Q: What is the target?

A: A P2X purinoreceptor 7 intracellular domain-containing protein from Aspidochirotida, possibly just one domain of it.

Q: The target sequence is MTGRNEGGPRPYDFEPILARPRSPNAGHNVMPPVPRNEIDEERNRLLNMNWCSCGLCVFMPTEKECTCCNEVDNCREKLNSNSCITELPDFHNVCLDKTVLRTAIVMVRYARGLTNAQDHYDKKTYRYAAYRSFTAWIHGALGKRQRRVIPACAVSAIRSAYPAEDGIYQGFLEAQGEVEDALLL
The starting binder, a 68-residue minibinder, is NELKKEFKKYKNAFKLLAPMHKDMIKNYEEDDDDDYDDDDKLFIKRLKEIIKIGNIALEKIEKELDKL

Predicted starting complex, target first:
């Protein structure tokens, strides 16, 4: 019997975007023209909320995870200006409704060949189901190993509905170093 | 009664989720780019199966509840 929490590397089996360790080569992932001013605090997403136009984001551990729903193209297509994706009824129905998430959990477990009946799923399982449902709702199918950031506002709402008992969340299910490639994050 | 209310919740949940998963299946079948392995193919096959099973089960249960 194979373990249930195998942590498969499927594109829809993850917490929000991985905070990958940077290459030791420290290659500059400097993208488009950015002032090189180390005092430019307005551009550091870890230092302010200027990147949030929806009003409901929270700080995240990495700058990439500090992403507002209005910055995600497919979210913008569903939004009116200055609204938050978490305020749409479809967000509640897809990402928060316990009956919907339980149904989604059962369907995915069946698709993975996990046919053990379970009457209870813990909150972590519901959070992962919510993240997968958000990605499917917003982006549809992703290619193998493709990952899309889940906006901080959506992550916040999901964590509020299904909180971890110890208050500790992992942004991505990080490999213990040597198993990262095996998980194929 | 309470059974009909509970059934309605799951029927609505399935009506929401099934189209999303059908779109996922469609994108997989129209996508010829990636190296999808046998596990991915089996996942998609089983996803089609559970959608079909769910549709059939919902129809049968609804008919039985209408007799009550």
Where does it sit?

A: Its two helices and connecting loop lie against target helices spanning N93 to R112 and A136 to H139, and the loop running on to R145. All structures and effects of edits here are inferred from predictions, not measured.

Q: The first edits are D23R, D34A and I50V, or D23->R, D34->A and I50->V. Binder D23 and D34 make no steady contact; I50 rests on target M107 and Y110. Do these make a better binder?

A: Yes, by prediction, and this design becomes the parent. R23 hydrogen-bonds to the target's W137 backbone, A34 grazes R145, and V50 keeps both partners. No single edit can take the credit.

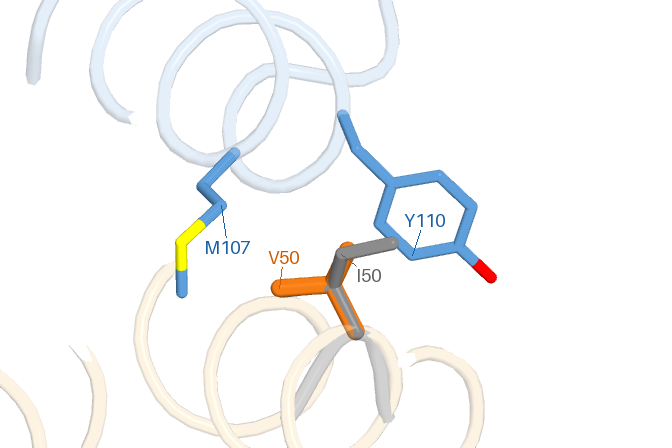
I50->V beside target M107 and Y110, with the old side chain gray, the new orange and target residues blue. The close-ups each come from a single predicted structure, whose polar contacts are dashed; only those that persist from model to model count as bonds in the text.

Q: Next are M20->I, H21->Y and D39->E. M20 meets target V94, A136 and W137, H21 meets M107, and D39 has no steady partner. Does the binder hold more or less avidly?

A: More avidly, the prediction suggests, so this is the new parent. I20 and Y21 keep those contacts, perhaps fitting the nonpolar surface more snugly, and the longer E39 forms a salt bridge with target K144.

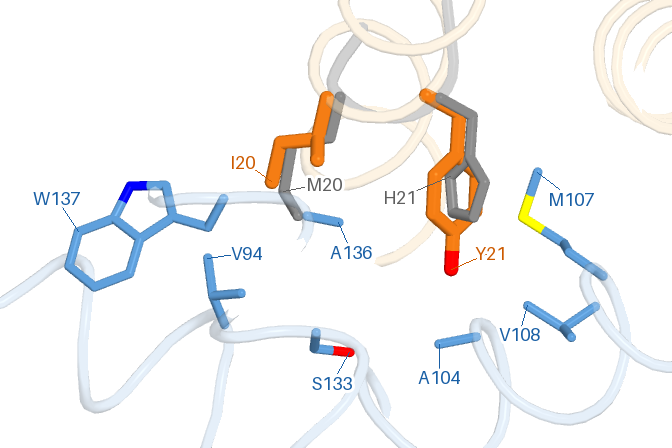
M20->I and H21->Y near target V94, M107, A136 and W137.

Q: Are K9->Y, R23->T and R46->L likely to be harmful? K9 brushes target T99, R23 bonds to W137's backbone, and R46 lies across Y110, A111 and G113.

A: Yes, predicted to be very harmful; the parent stays. Y9 bonds to target D97, T23 only skims G140, and L46 moves onto M107 and Y110. The binder shifts, pulling its Y10 and A13 off target T99, which may outweigh the new bond.

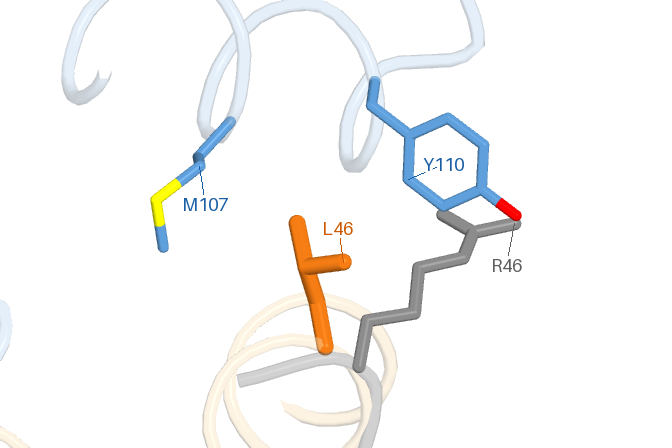
R46->L near target M107 and Y110, with the old binder laid onto the new pose.

Q: Y10 rests on target T99, L16 on N93, V94 and V100, and M24 on A136 and G140 to L142. Do Y10->W, L16->Q and M24->K impair binding?

A: Yes, predicted binding is badly impaired. W10 and Q16 make only glancing contact, and K24 retains just target A141. Polar side chains probably cover these largely nonpolar patches poorly.

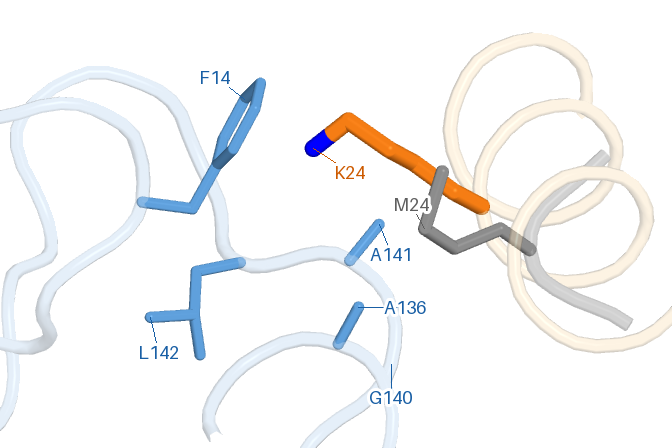
M24->K near target A136, G140, A141 and L142.

Q: A13 sits against target T99, V100 and T103, L17 against V100, T103, A104 and M107, and I20 against V94, A136 and W137. Do A13->N, L17->V and I20->L improve on the parent?

A: No, the modelled binder is worse. N13 gains hydrogen bonds to target T99, and V17 keeps its partners, but L20 loses A136 and binder L16 leaves V94. The fit seems sensitive to shape, even among similar side chains.

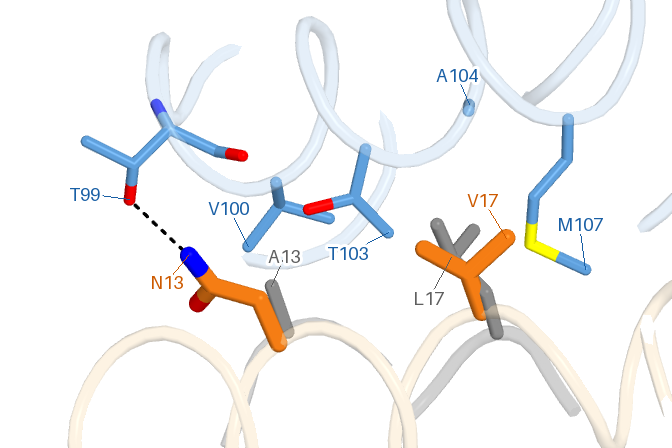
L17->V and A13->N against target T99, V100, T103, A104 and M107.

Q: L17 occupies that same patch, F43 covers target V108, A111, R112 and L142, and L47 touches A111. After L17->K, F43->Y and L47->V, is binding more or less avid?

A: Predicted to be far less avid, with no reliable placement of the binder. Burying a charge at 17 is a plausible cause, though the other edits may contribute.

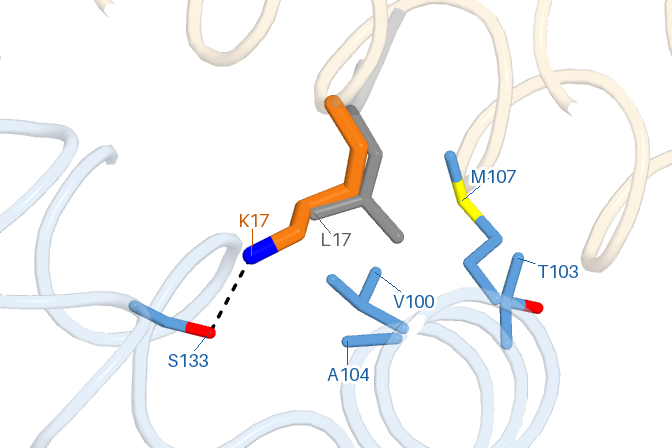
L17->K with target V100, T103, A104 and M107.

Q: Are K8->E, R23->D and E39->D likely to hurt? K8 has no steady contact, R23 bonds to the target's W137 backbone, and E39 pairs with K144.

A: No, they are predicted to be about neutral, and the parent is kept. None of the new residues holds a steady contact. Both lost interactions therefore look dispensable, perhaps because water competes for them.

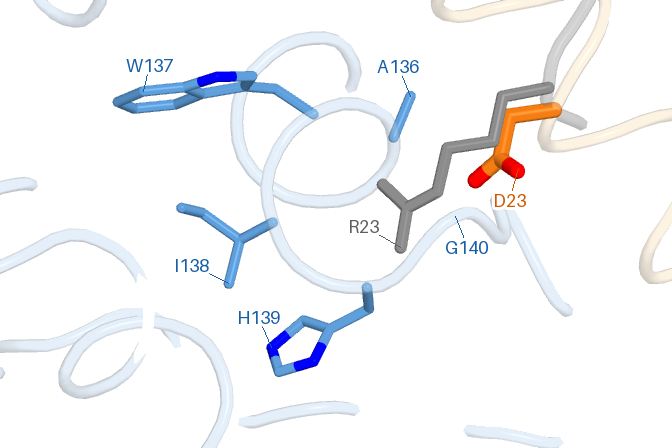
R23->D beside target A136 to G140.

Q: D37 pairs with target K144, R46 spans Y110, A111 and G113, and I51 grazes M107. Do D37->L, R46->P and I51->F impair binding?

A: Yes, severely, in the model. L37 has no steady partner, P46 keeps only target A111, and F51 settles on M107. The binder shifts, and its D40 also loses K144. Proline may distort the second helix.

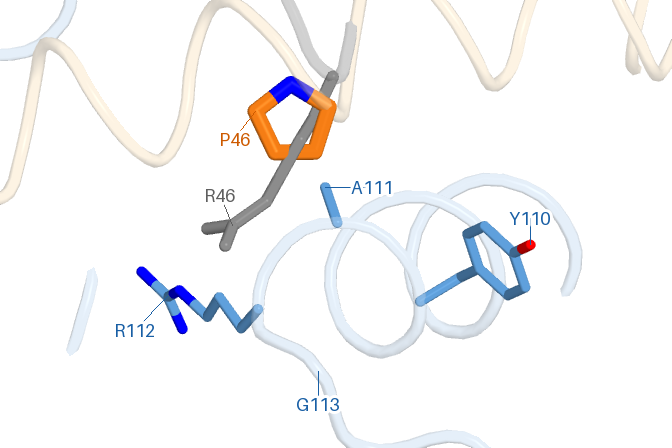
R46->P beside target Y110 to G113.

Q: Do L17->Y, F43->L and E49->I make a better binder? L17 sits among target V100, T103, A104 and M107, F43 reaches V108, A111, R112 and L142, and E49 hydrogen-bonds to Y110.

A: No, a far worse one is predicted. Y17 bonds to target S133 and V94's backbone but leaves T103 and M107. Of F43's partners, L43 keeps only A111, and I49 touches Y110 without bonding. New hydrogen bonds apparently cannot repay the lost packing.

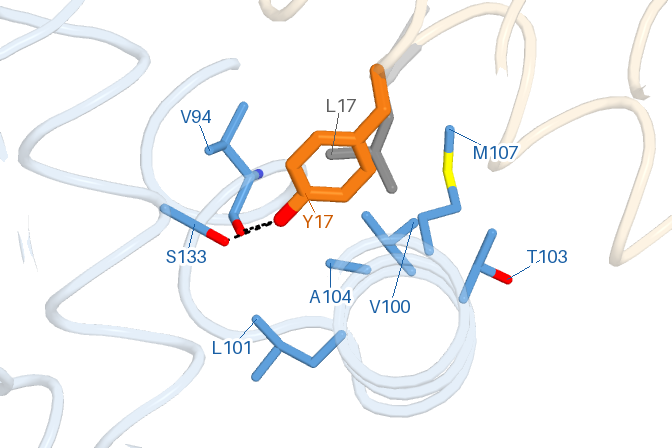
L17->Y among target V94, V100, A104, M107 and S133.

Q: I20 contacts target V94, A136 and W137, L47 contacts A111, and I51 skims M107. With I20->K, L47->A and I51->V, is binding more or less avid?

A: Much less avid, by prediction, and no dependable pose emerges. Lysine probably suits the greasy patch poorly, while the smaller residues may loosen the binder's own core.

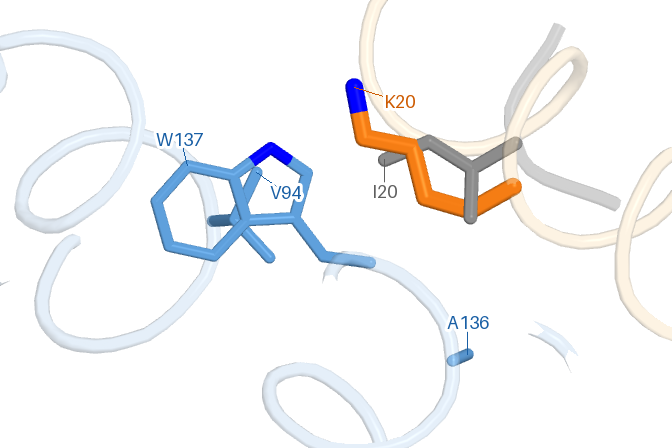
I20->K with target V94, A136 and W137.

Q: Are R23->Y, D37->A and I51->Y likely to be harmful? The old residues bond to target W137, pair with K144 and brush M107, respectively.

A: Yes, the predicted harm is large. Y23 rests on target G140, A37 and Y51 make no steady contact, and binder R46 slips off Y110 and G113. Losing D37's salt bridge may matter, as it may have with leucine there.

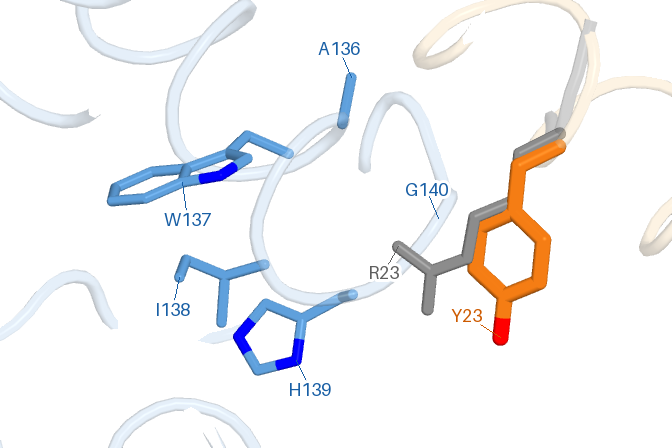
R23->Y beside target W137 and G140.

Q: K9 grazes target T99, L17 lies between V100 and M107, and I20 meets V94, A136 and W137. Do K9->R, L17->G and I20->H impair binding?

A: Yes, modelled binding is weaker. R9 bonds to target T99 and H20 keeps I20's partners, but G17 hardly reaches V100. Glycine likely leaves a hollow and makes the helix less stable.

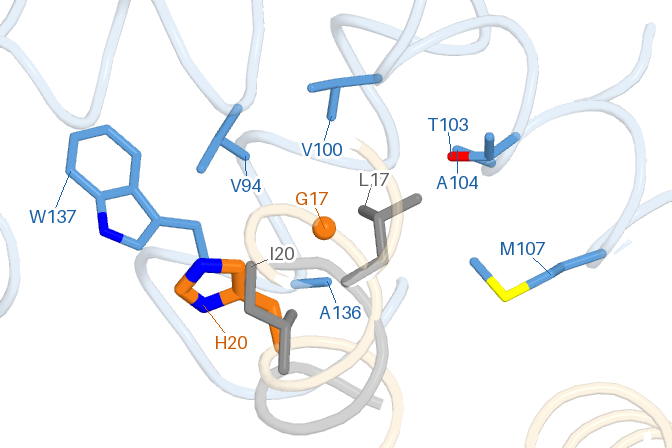
I20->H and L17->G near target V94, V100, M107 and W137.

Q: Y21 leans on target M107, R23 bonds to W137, and R46 covers Y110, A111 and G113. Do Y21->N, R23->W and R46->E give a better binder?

A: No, a much worse one by prediction, with no trustworthy pose to explain it. Shorter side chains at 21 and 46 might leave target M107 and Y110 less covered.

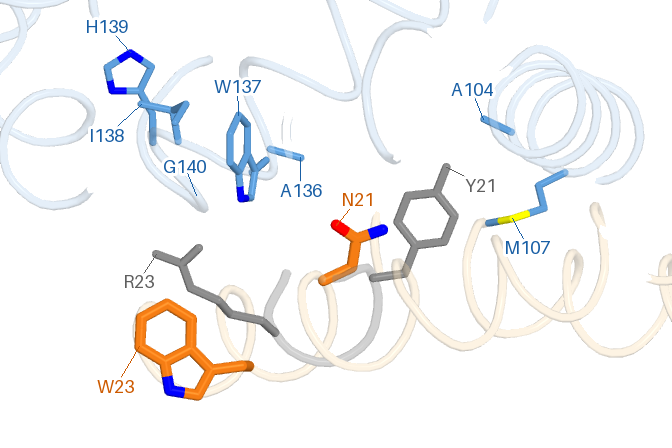
R23->W and Y21->N with target M107, W137 and G140.

Q: R23 bonds to target W137, F43 sits among V108, A111, R112 and L142, and L47 touches A111. After R23->Y, F43->W and L47->I, is binding more or less avid?

A: Far less avid, the model suggests. Y23 lies on target G140 and I47 keeps A111, but W43 meets Y12 and A111, giving up the rest. Tryptophan may not fit where phenylalanine does.

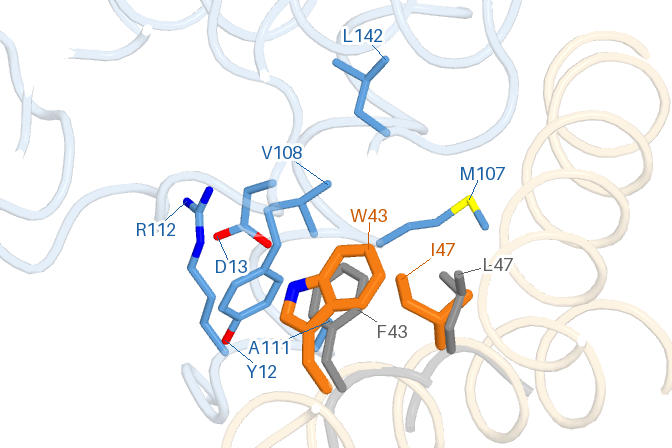
F43->W and L47->I near target Y12, V108, A111, R112 and L142.

Q: Are K9->R, I20->W and E49->S likely to hurt? K9 skims target T99, I20 touches V94, A136 and W137, and E49 both bonds to and rests on Y110.

A: Yes, predicted binding falls sharply. R9 still just skims T99, S49 keeps only the bond, and W20 trades A136 for S133. Binder L16 loses target V94 and M24 loses G140, so the large ring may prop the helix away.

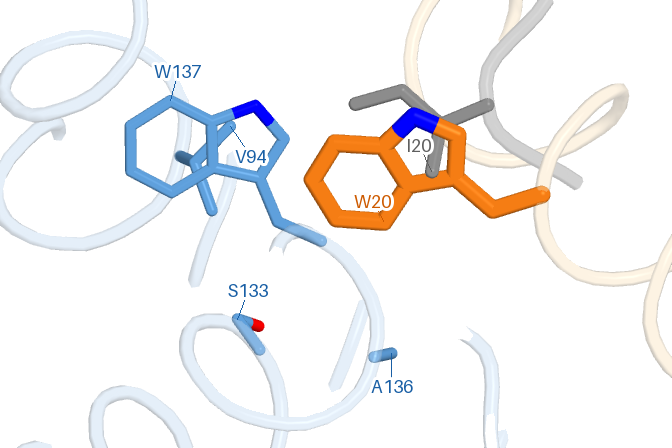
I20->W among target V94, S133, A136 and W137.

Q: Y10 contacts target T99, while R23 bonds to W137 and E49 to Y110. Do Y10->L, R23->P and E49->D impair binding?

A: Yes, predicted binding is greatly impaired. All the new side chains merely brush the target, and the binder shifts, its Y21 leaving target M107. Proline probably disrupts the first helix.

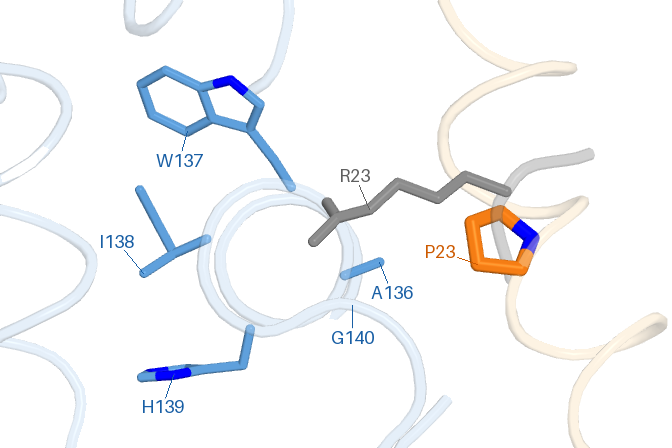
R23->P beside target A136 to G140.

Q: Which design is best overall?

A: The second, predicted to be far better than the start, with a confident interface. It carries M20->I, H21->Y, D23->R, D34->A, D39->E and I50->V.
Its sequence is NELKKEFKKYKNAFKLLAPIYKRMIKNYEEDDDADYDDEDKLFIKRLKEVIKIGNIALEKIEKELDKL

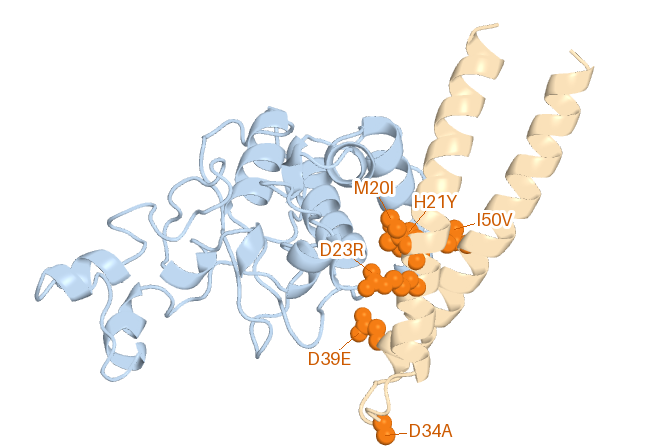
The final complex, with the target pale blue, the binder pale orange and changed side chains as orange spheres.

Q: What does this target want from a binder?

A: The predictions favor close nonpolar packing, though grouped edits leave each position's share uncertain. On the binder's first helix, small A13 and aliphatic L16, L17, I20 and M24 cover the surface from target V94 and V100 to W137 and L142, with aromatic F14 and Y21 on M107. On the second, F43 fits beside target V108 and A111, while long R46 and E49 and compact V50 surround Y110. Acidic D37 and D40 meet target K144; the bonds from R23 and E39 appear optional.

The predictions argue against charge or extra bulk at binder positions 17 and 20, resizing F43, placing proline in either helix, and trading packing for new hydrogen bonds.